Minibinder design notes: DUF378 domain-containing protein

The target is a DUF378 domain-containing protein from the Patescibacteria group; the chain used may be one domain of it.

Target sequence: MSKKEFLVILILSVAVTWLGKETSGILNFSLGGLNAGWPLAYYQCAFISSCNINYTYLALNIIFWFMVIWISRKVLGKITVKK

Starting binder, 77 residues: PPDDEKAKAVDEITDKALNIIDKIKNKIEAAAGGGMSPEQQMEMMIANQAEIFVKRLRTALHLYISTMKILRLLDHQ

Predicted structure:
């Protein structure tokens, strides 16, 4: 695996984690209690108070998406060669 | 294999996964007969979570394919 591929997958895993926050709980500044992030809700907002980031959940989400994208890349390479 | 073929494979696989999820959701609704038990509500929630995952994976893989396509074009300069 080249350094370019590694960096692209890493950047995408971070981007997917961040965009997942946007789509799941974009109202994280709302007056209600909101938890955002998939698969783990790393962006946690209390009711009408400041929001906090659970950095453990954030790191786990990034690792999860990195592994998922990396595995999917390998699988796509195999299935597009010849069936 | 060409990048377009990889993108097509992503669409095919993710479309199949979404169809399976839709079939599961329809079976839960049919079995419920107009009201869901707590167990059926949990099964529906799990199906909805799987749908989120597949849709985000589809987007991520398309972005990966497009990014690598651009990087390969830049390497030819």
């Amino acid at each position: 695996m080249s350094k370019k591929e590694f960096l692209v997958i890493l950047i995408l895993s971070v981007a997917v984690t961040w965009l997942g926050k946007e789509t799941s709980g974009i109202l994280n500044f709302s007056l209600g209690g909101l938890n955002a992030g998939w698969p783990l809700a790393y962006y946690q907002c209390a009711f009408i108070s400041s929001c906090n980031i659970n950095y453990t959940y954030l790191a786990l989400n990034i690792i999860f998406w990195f592994m998922v994208i990396w595995i999917s890349r390998k699988v796509l390479g195999k299935i597009t060669v010849k069936k | 294999p060409p990048d377009d073929e990889k993108a097509k494979a992503v669409d095919e696989i993710t479309d199949k996964a979404l169809n399976i999820i839709d079939k599961i959701k329809n079976k839960i609704e049919a079995a419920a007969g107009g009201g869901m038990s707590p167990e059926q509500q949990m099964e529906m929630m799990i199906a909805n979570q799987a749908e989120i995952f597949v849709k985000r994976l589809r987007t991520a893989l398309h972005l990966y394919i497009s990014t690598m396509k651009i990087l390969r074009l830049l390497d030819h300069q």

All structures and binding outcomes below were computed, not measured.

1. The first variant, made on the starting design, was E5N + A9E + L57F. E5 and A9 sit on the binder's first helix, where E5 lightly touched the target's T80 and A9 made slight contact with the target's L76 and T80. L57, on the second helix, packed against the target's V68. Carrying E5N + A9E + L57F, the binder was predicted to form a much weaker interaction with the target than the starting design did. The model gave no reliable placement for the variant, so no new contacts can be read. One possible reason is A9E, which put a charge beside the hydrophobic L76, but the three substitutions were not separated. The starting design remained the current lead.

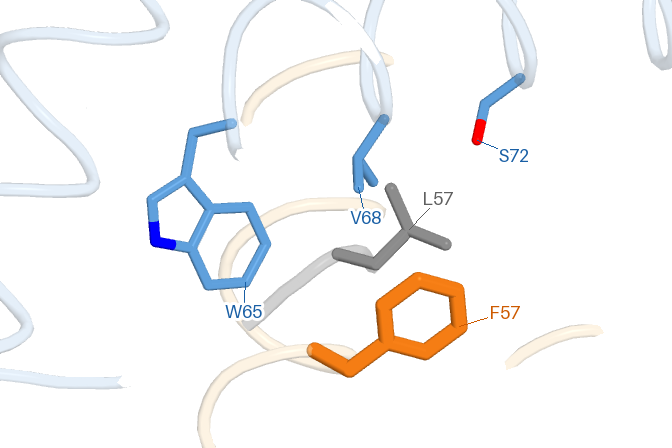
Close-up of L57F, with the old side chain in gray, the new one in orange and the target's W65, V68 and S72 in blue. Each close-up shows one of several predicted models, with close polar atoms joined by dashes; a bond that most other predictions lack is treated as absent in the text.

2. The next variant was P1M + A9L + A60L. P1, in the loop before the first helix, packed on the target's T80. A9 lightly touched the target's L76 and T80, and A60, on the second helix, lay against the target's I69. For the P1M + A9L + A60L variant, the predicted strength of binding shrank greatly. Again the binder could not be placed with confidence. Leucine is much larger than alanine, so crowding at position 9, position 60 or both is a plausible cause. The current lead was unchanged.

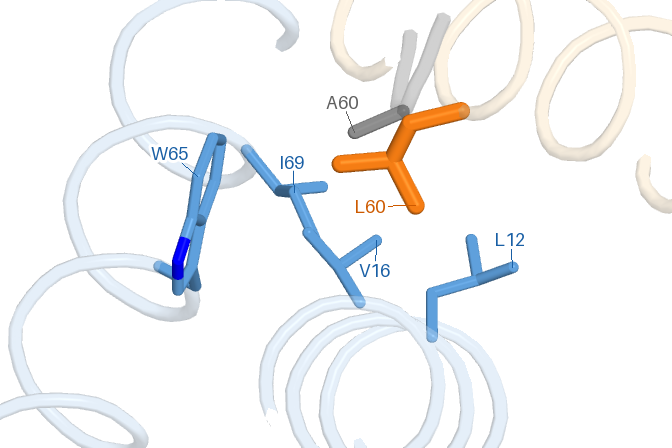
Close-up of A60L with the target's L12, V16, W65 and I69.

3. This variant combined V10H + R56E + Y64I. In the current lead, V10 on the first helix packed on the target's L76. R56, midway along the second helix, hydrogen-bonded to the backbone of the target's G20 and to T23, and packed on G20 and W65. Y64, further along that helix, packed on the target's V8, I9, L12 and R73. Bottom line on V10H + R56E + Y64I: much poorer predicted binding. No dependable interface came out of the model. V10H placed a more polar side chain beside L76, and Y64I removed an aromatic ring; either may have hurt. The current lead stayed in place.

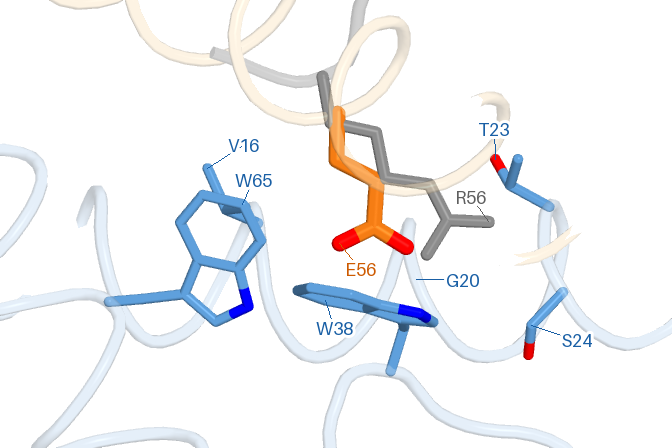
Close-up of R56E with the target's V16, G20, T23, S24, W38 and W65.

4. The substitutions here were P1D + Q49H + L61S. P1 packed on the target's T80. Q49, early in the second helix, hydrogen-bonded to W38, which lies in a loop of the target. L61, on the same helix, packed on the target's S72 and L76. In this model, P1D + Q49H + L61S appeared to leave the binder far worse at binding the target. The new side chains had no trustworthy position. L61S exchanged a large hydrophobic side chain for a small polar one, which probably cost contact near L76, though its share of the loss is unknown. The current lead was kept.

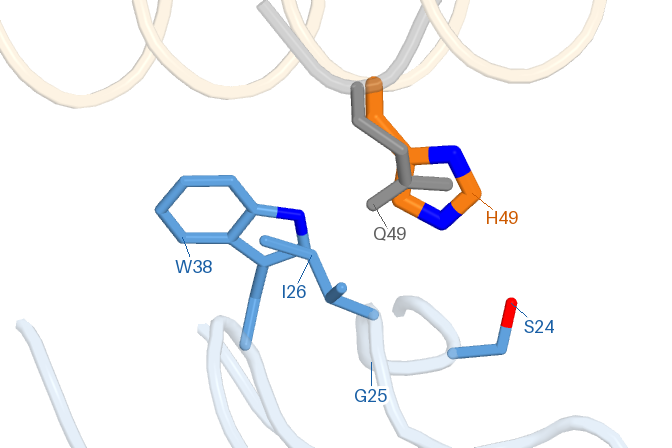
Close-up of Q49H with the target's S24, G25, I26 and W38.

5. The variant was Q49I + Y64F + T67L, all on the second helix. Q49 supplied the hydrogen bond to the target's W38, Y64 packed on the target's V8, I9, L12 and R73, and T67 packed on V8. Carrying Q49I + Y64F + T67L, the binder was predicted to interact far more weakly with the target than the current lead. The predicted pose was too uncertain to show what replaced the old contacts. Isoleucine's side chain cannot hydrogen-bond, so losing the link to W38 may have contributed. Nothing was carried forward.

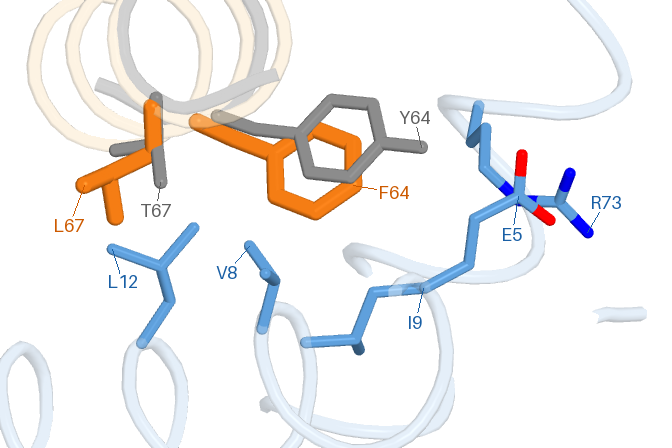
Close-up of Y64F and T67L, with the variant laid onto the earlier design's pose, and the target's E5, V8, I9, L12 and R73.

6. Here the substitutions were E5Q + K6R + D75W. E5 and K6, neighbors on the first helix, made only light contact with the target: E5 with T80, K6 with L76 and T80. D75, near the end of the second helix, formed a salt bridge with the target's K4. For the E5Q + K6R + D75W variant, the modelled strength of binding shrank by a large margin. The model did not settle on an interface. Tryptophan carries no charge to pair with K4, so the lost salt bridge is a reasonable suspect. The current lead did not change.

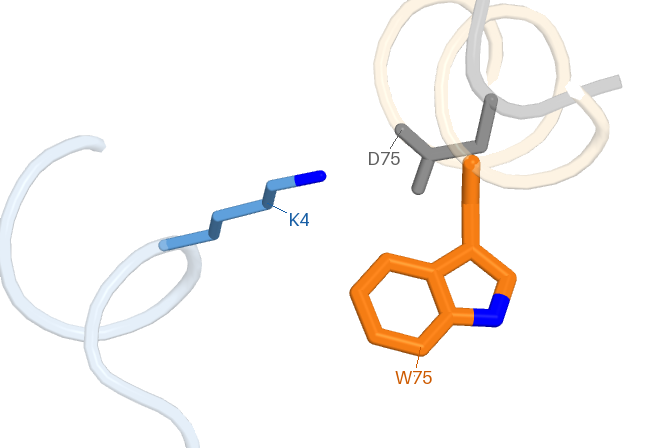
Close-up of D75W, with the variant laid onto the earlier design's pose, and the target's K4.

7. The variant was A9P + V10F + L71N. On the first helix, A9 grazed the target's L76 and T80 while V10 packed on L76. L71, late in the second helix, lightly touched the target's V8. Bottom line on A9P + V10F + L71N: predicted binding was much poorer. No contacts could be assigned with confidence. Proline tends to disrupt a helix, so A9P may have disturbed the binder's own fold, although V10F and L71N were not tested apart from it. The current lead carried on as before.

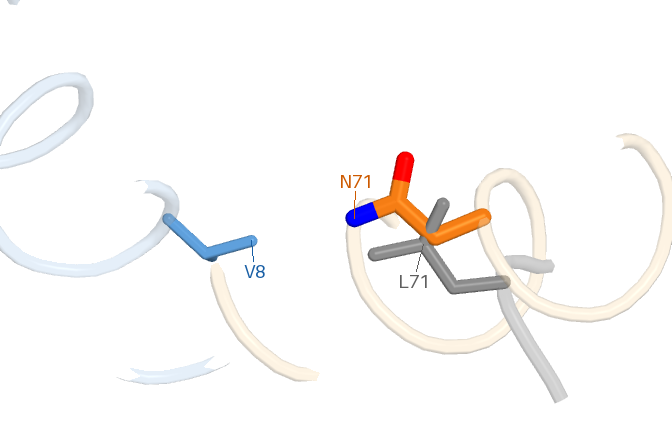
Close-up of L71N, with the variant laid onto the earlier design's pose, and the target's V8.

8. This variant was E5D + K6Q + R56E. E5 and K6 had their light contacts near the target's T80, and K6 also touched L76. R56 hydrogen-bonded to T23 and to the backbone of G20 on the target, and packed on G20 and W65. In this model, E5D + K6Q + R56E appeared to leave the binder about as good at binding the target as before. D5 still only brushed T80, while Q6 now packed on it. E56 kept a hydrogen bond to T23 and its packing on W65 but lost G20, and the binder's L57 moved from V68 to W65. Glutamate can still hydrogen-bond, which may help explain why reversing the charge at position 56 was tolerated. With no clear gain, the current lead was retained.

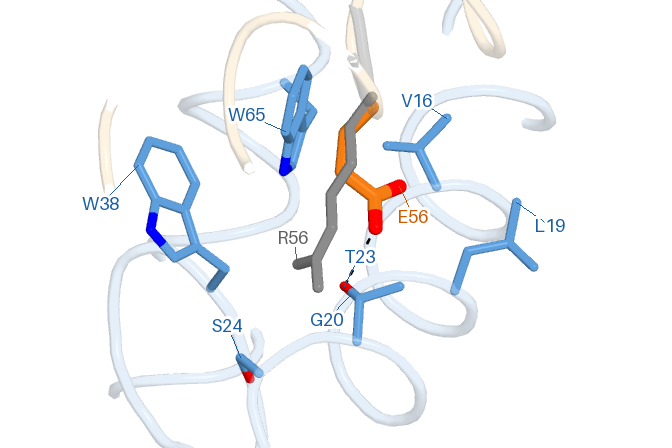
Close-up of R56E with the target's V16, L19, G20, T23, S24, W38 and W65.

9. The substitutions were F53M + R56F + A60L, all on the second helix. F53 packed among the target's W38, F64, W65 and V68. R56 held its hydrogen bonds to T23 and the G20 backbone and packed on G20 and W65, while A60 packed on I69. Carrying F53M + R56F + A60L, the binder was expected to form a far weaker interaction with the target than the current lead. Its placement was unreliable. Methionine is hydrophobic but has no aromatic ring, which may matter beside W38, F64 and W65. The current lead was left alone.

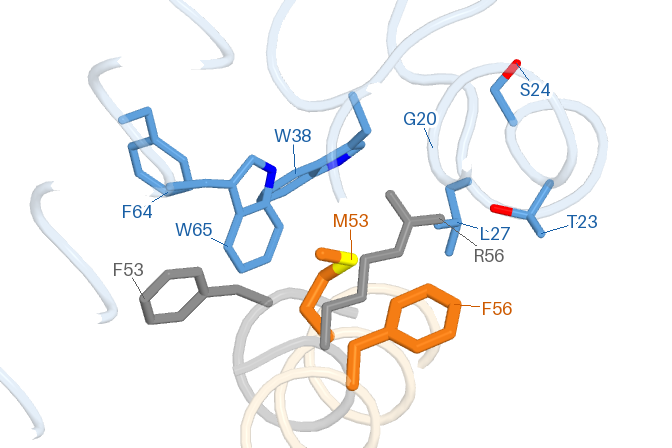
Close-up of F53M and R56F with the target's G20, T23, S24, L27, W38, F64 and W65.

10. The variant was K6Q + R56L + H76N. K6 lightly touched the target's L76 and T80. R56 made the same hydrogen bonds and packing contacts with T23, G20 and W65, and H76, near the binder's C-terminus, had no steady contact with the target. For the K6Q + R56L + H76N variant, the predicted strength of binding grew. Q6 packed on T80, and L56 gave up the hydrogen bonds but packed on the target's L19, G20 and W65; L57 no longer packed on V68. A hydrophobic side chain plausibly suits L19 and W65, though R56L was not isolated. All three substitutions were carried into the new current lead.

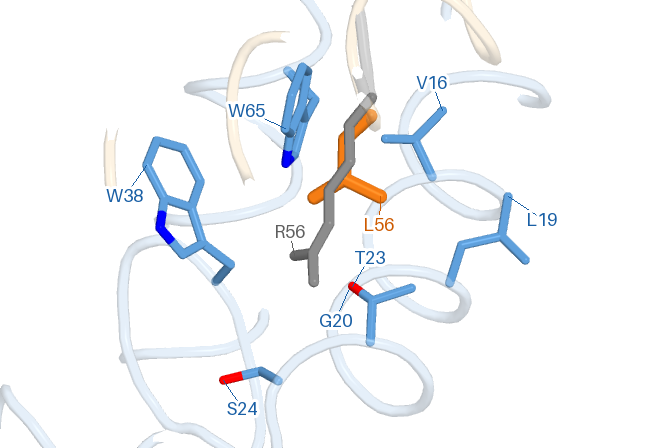
Close-up of R56L with the target's V16, L19, G20, T23, S24, W38 and W65.

11. Built on that lead, this variant was A9V + T59I + T67I. A9 slightly touched the target's L76, T59 on the second helix slightly touched L19, and T67 packed on V8. Bottom line on A9V + T59I + T67I: predicted binding was essentially unaffected. V9 now packed on L76, I59 still only grazed L19, and I67 still packed on V8, while the binder's L56 lost its contact with G20. The modest gain in hydrophobic contact at position 9 may have been offset by that loss. The current lead stood, without these substitutions.

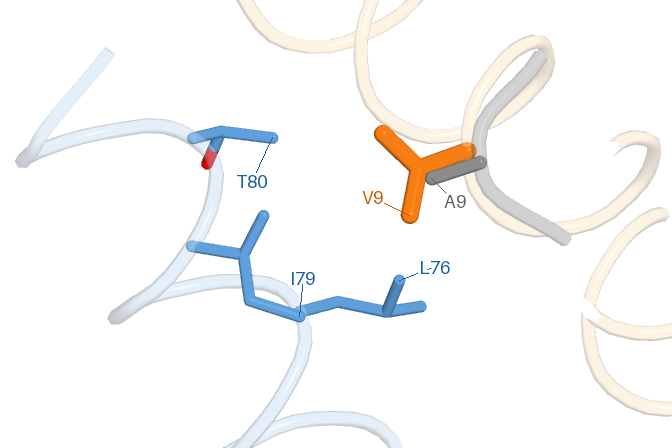
Close-up of A9V with the target's L76, I79 and T80.

12. The substitutions were P2L + Q49I + L71Q. P2, in the loop before the first helix, had no steady contact with the target. Q49 hydrogen-bonded to the target's W38, and L71 now packed on the target's K4. In this model, P2L + Q49I + L71Q appeared to leave the binder far worse at binding the target. No interface was predicted with confidence. As with the earlier Q49I variant, the missing side-chain hydrogen bond to W38 is a plausible factor, but other substitutions were present both times. The current lead was not replaced.

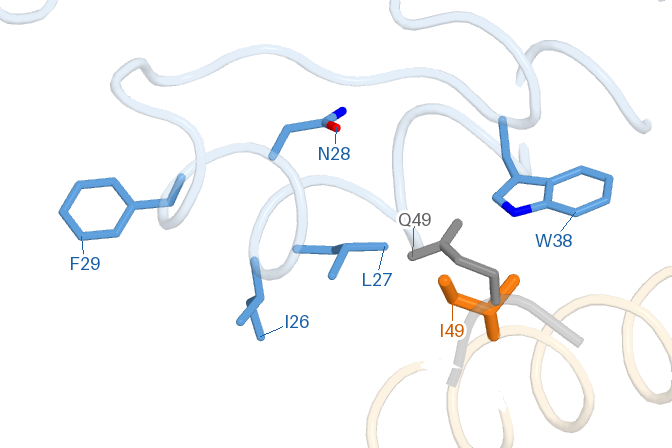
Close-up of Q49I with the target's I26, L27, N28, F29 and W38.

13. This variant was I52V + F53E + M68L, all on the second helix. I52 packed on the target's W38, F53 on W38, F64, W65 and V68, and M68 on V8. Carrying I52V + F53E + M68L, the binder was predicted to interact much more weakly with the target than the current lead. The model offered no firm pose. F53E set a negative charge where an aromatic side chain had faced a hydrophobic patch, and this is the likeliest source of trouble, though it was not tested alone. The current lead held.

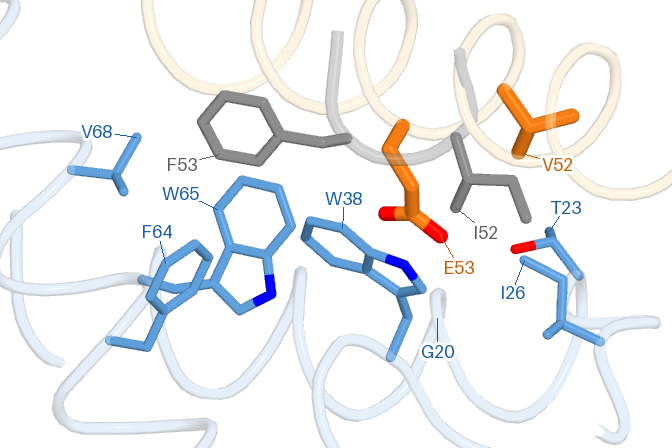
Close-up of F53E and I52V with the target's G20, T23, I26, W38, F64, W65 and V68.

14. Next came Q49K + Y64L + M68A. Q49 hydrogen-bonded to the target's W38. Y64 hydrogen-bonded to the target's E5 and packed on E5, V8, I9, L12 and R73, and M68 packed on V8. For the Q49K + Y64L + M68A variant, the computed strength of binding shrank. K49 reached W38 only through a hydrogen bond from its own backbone. L64 packed on L12, I69 and R73, and A68 had no steady contact. Elsewhere, I52 gained S24 but F53 lost V68. Leucine lacks tyrosine's hydroxyl and ring, and alanine is small, so thinner contact around V8 is a likely reason. The current lead was kept.

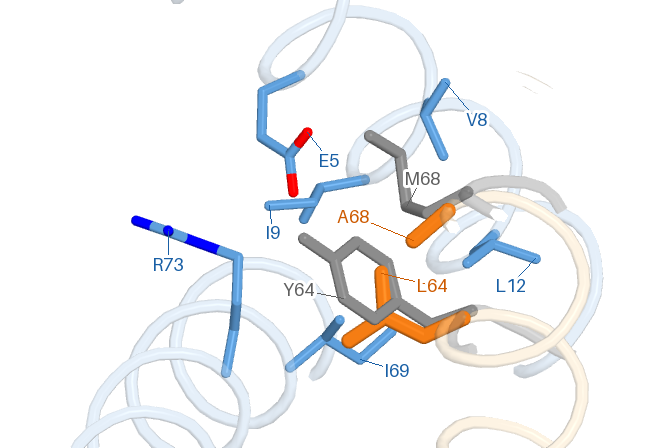
Close-up of Y64L and M68A with the target's E5, V8, I9, L12, I69 and R73.

15. The variant was F53V + L56W + L57V. F53 packed on the target's W38, F64, W65 and V68; L56 packed on L19, G20 and W65; and L57 packed on W65. Bottom line on F53V + L56W + L57V: much poorer predicted binding. The new side chains could not be located reliably. Valine is smaller than phenylalanine and not aromatic, so F53V may have left the target's hydrophobic patch poorly filled; the effects of L56W and L57V remain unresolved. The current lead was unchanged.

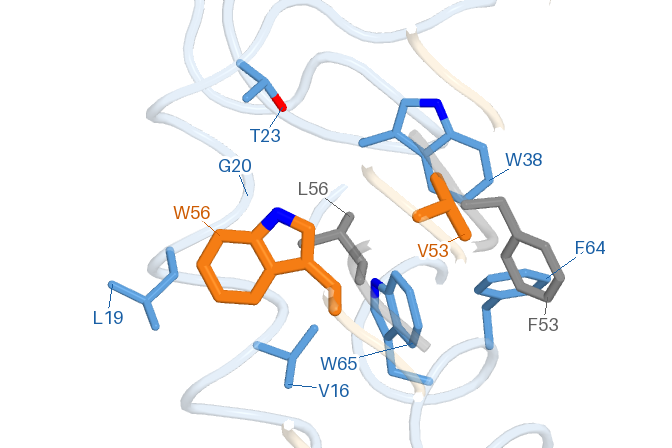
Close-up of L56W and F53V with the target's V16, L19, G20, T23, W38, F64 and W65.

16. The substitutions were D3Y + K23E + T67I. D3 and K23, both on the first helix, had no steady contact with the target, while T67 on the second helix packed on V8. In this model, D3Y + K23E + T67I appeared to leave the binder far better at binding the target. Y3 and E23 still made no steady contact. I67 packed on L12 as well as V8, consistent with a larger hydrophobic side chain suiting that spot. That one added contact does not explain so large a gain, particularly since T67I had made little difference in its earlier combination. All three substitutions joined K6Q + R56L + H76N in the new current lead.

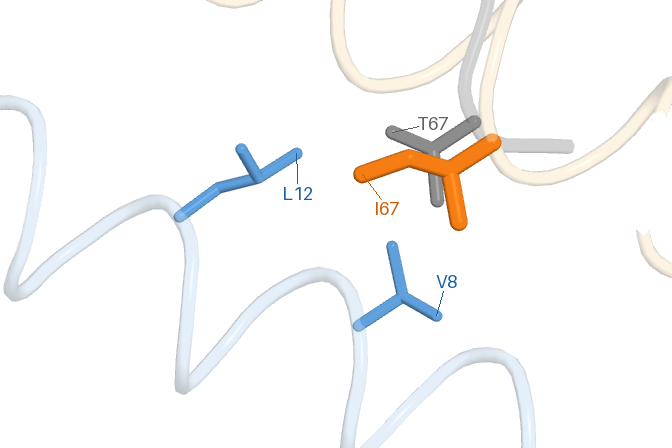
Close-up of T67I with the target's V8 and L12.

17. On this lead, the variant was Q6E + F53E + Y64M. Q6 packed on the target's L76 and T80, F53 on W38, F64, W65 and V68, and Y64 on V8, I9, L12 and R73. Carrying Q6E + F53E + Y64M, the binder was predicted to form a far weaker interaction with the target than the current lead. No confident arrangement emerged. A charge at position 53, facing hydrophobic target residues, is again a plausible cause, with the loss of tyrosine's ring at position 64 a possible second one. The current lead was retained.

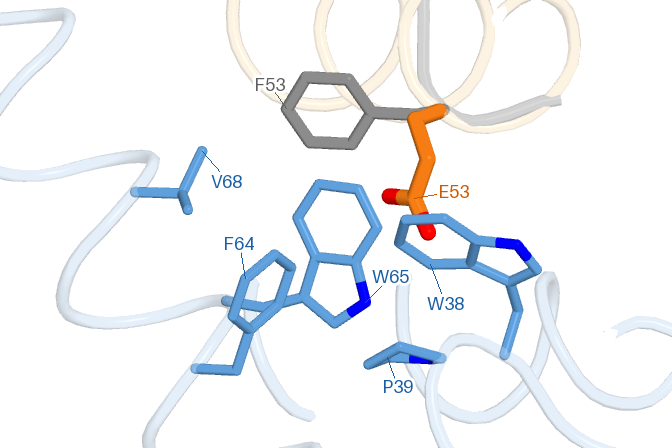
Close-up of F53E, with the variant laid onto the earlier design's pose, and the target's W38, P39, F64, W65 and V68.

18. This variant was L56F + A60I + D75L. L56 packed on the target's V16, L19, G20, W38 and W65, A60 packed on I69, and D75 formed the salt bridge with K4. For the L56F + A60I + D75L variant, the predicted strength of binding shrank. F56 kept most of its contacts but lost W38. I60 reached L12 and V16 as well as I69, while the binder's L63 lost L12. L75 merely packed on K4. Leucine cannot replace aspartate's charge, so the missing salt bridge may account for part of the drop. Extra hydrophobic contact at position 60 did not rescue the variant. Nothing was carried forward.

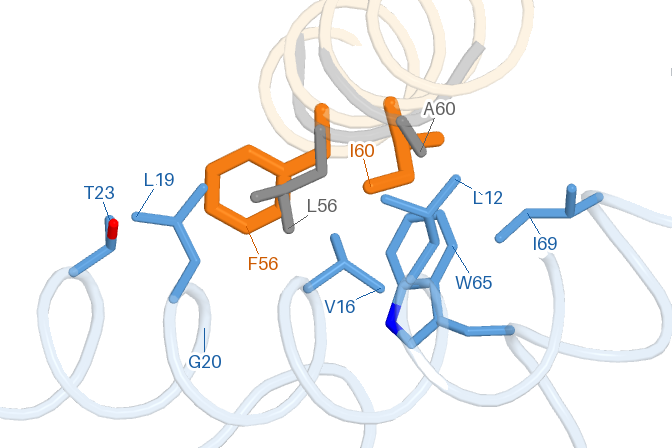
Close-up of L56F and A60I with the target's L12, V16, L19, G20, T23, W65 and I69.

19. The variant was Q6E + L56Q + Y64D. Q6 packed on the target's L76 and T80, L56 on V16, L19, G20, W38 and W65, and Y64 on V8, I9, L12 and R73. Bottom line on Q6E + L56Q + Y64D: predicted binding was far poorer. E6 kept T80 but lost L76. Q56 hydrogen-bonded to T23 and packed only on W65. D64 formed a salt bridge with R73 and packed on L12 and R73, and the binder's M68 gained contact with R73. The new polar interactions probably did not repay the hydrophobic contact lost at positions 56 and 64. The current lead was not displaced.

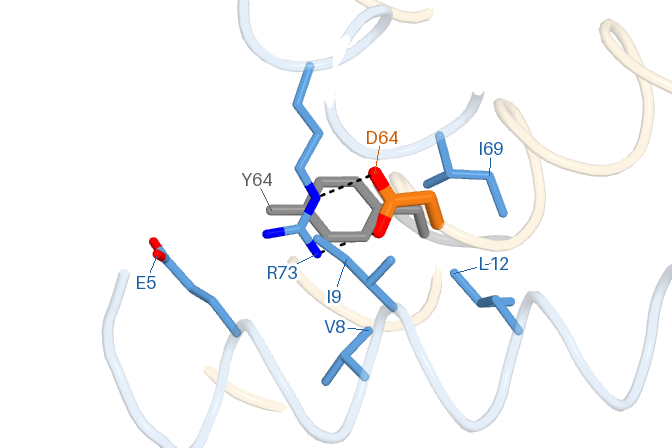
Close-up of Y64D with the target's E5, V8, I9, L12, I69 and R73.

The best design overall was therefore the lead from paragraph 16, carrying D3Y + K6Q + K23E + R56L + T67I + H76N. It was predicted to bind far better than the starting design.

Final binder: PPYDEQAKAVDEITDKALNIIDEIKNKIEAAAGGGMSPEQQMEMMIANQAEIFVKLLRTALHLYISIMKILRLLDNQ

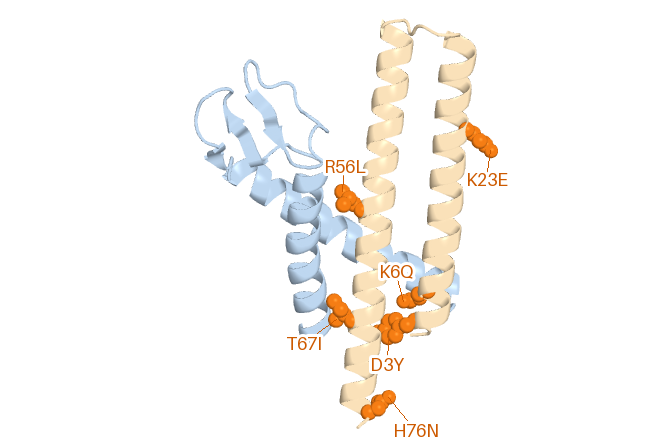
The whole final complex, with the target in pale blue, the binder in pale orange and the side chains that differ from the start as orange spheres.

What this target wants from a binder, as far as the predictions favor anything, is a largely hydrophobic second helix with a few well-placed polar groups. F53 is central, meeting the target's W38, F64, W65 and V68. Methionine, valine and glutamate there all appeared in variants predicted to be much worse, so the aromatic ring looks worth keeping and a charge worth avoiding. At position 56, arginine and glutamate were workable, but leucine, packed against V16, L19, G20, W38 and W65, belongs to the best design; tryptophan, phenylalanine and glutamine came only in losing combinations.

Y64 covers V8, I9, L12 and R73, and no tested replacement, hydrophobic or acidic, came in a successful variant. Beside it, isoleucine at position 67 suits V8 and L12, although its own contribution is uncertain; leucine there occurred only in a losing combination. A60 is best left small near I69, since both larger side chains tried there accompanied losses.

Two polar contacts deserve protection: Q49 with W38, and D75 with K4. On the first helix, V10 packs against L76, and glutamine at position 6 adds contact with L76 and T80. Position 9 tolerated valine, while glutamate, leucine and proline all came in much worse variants. Because substitutions were always made in groups, these are preferences rather than proven rules, and the large gain that came with D3Y + K23E + T67I remains mostly unexplained by contacts.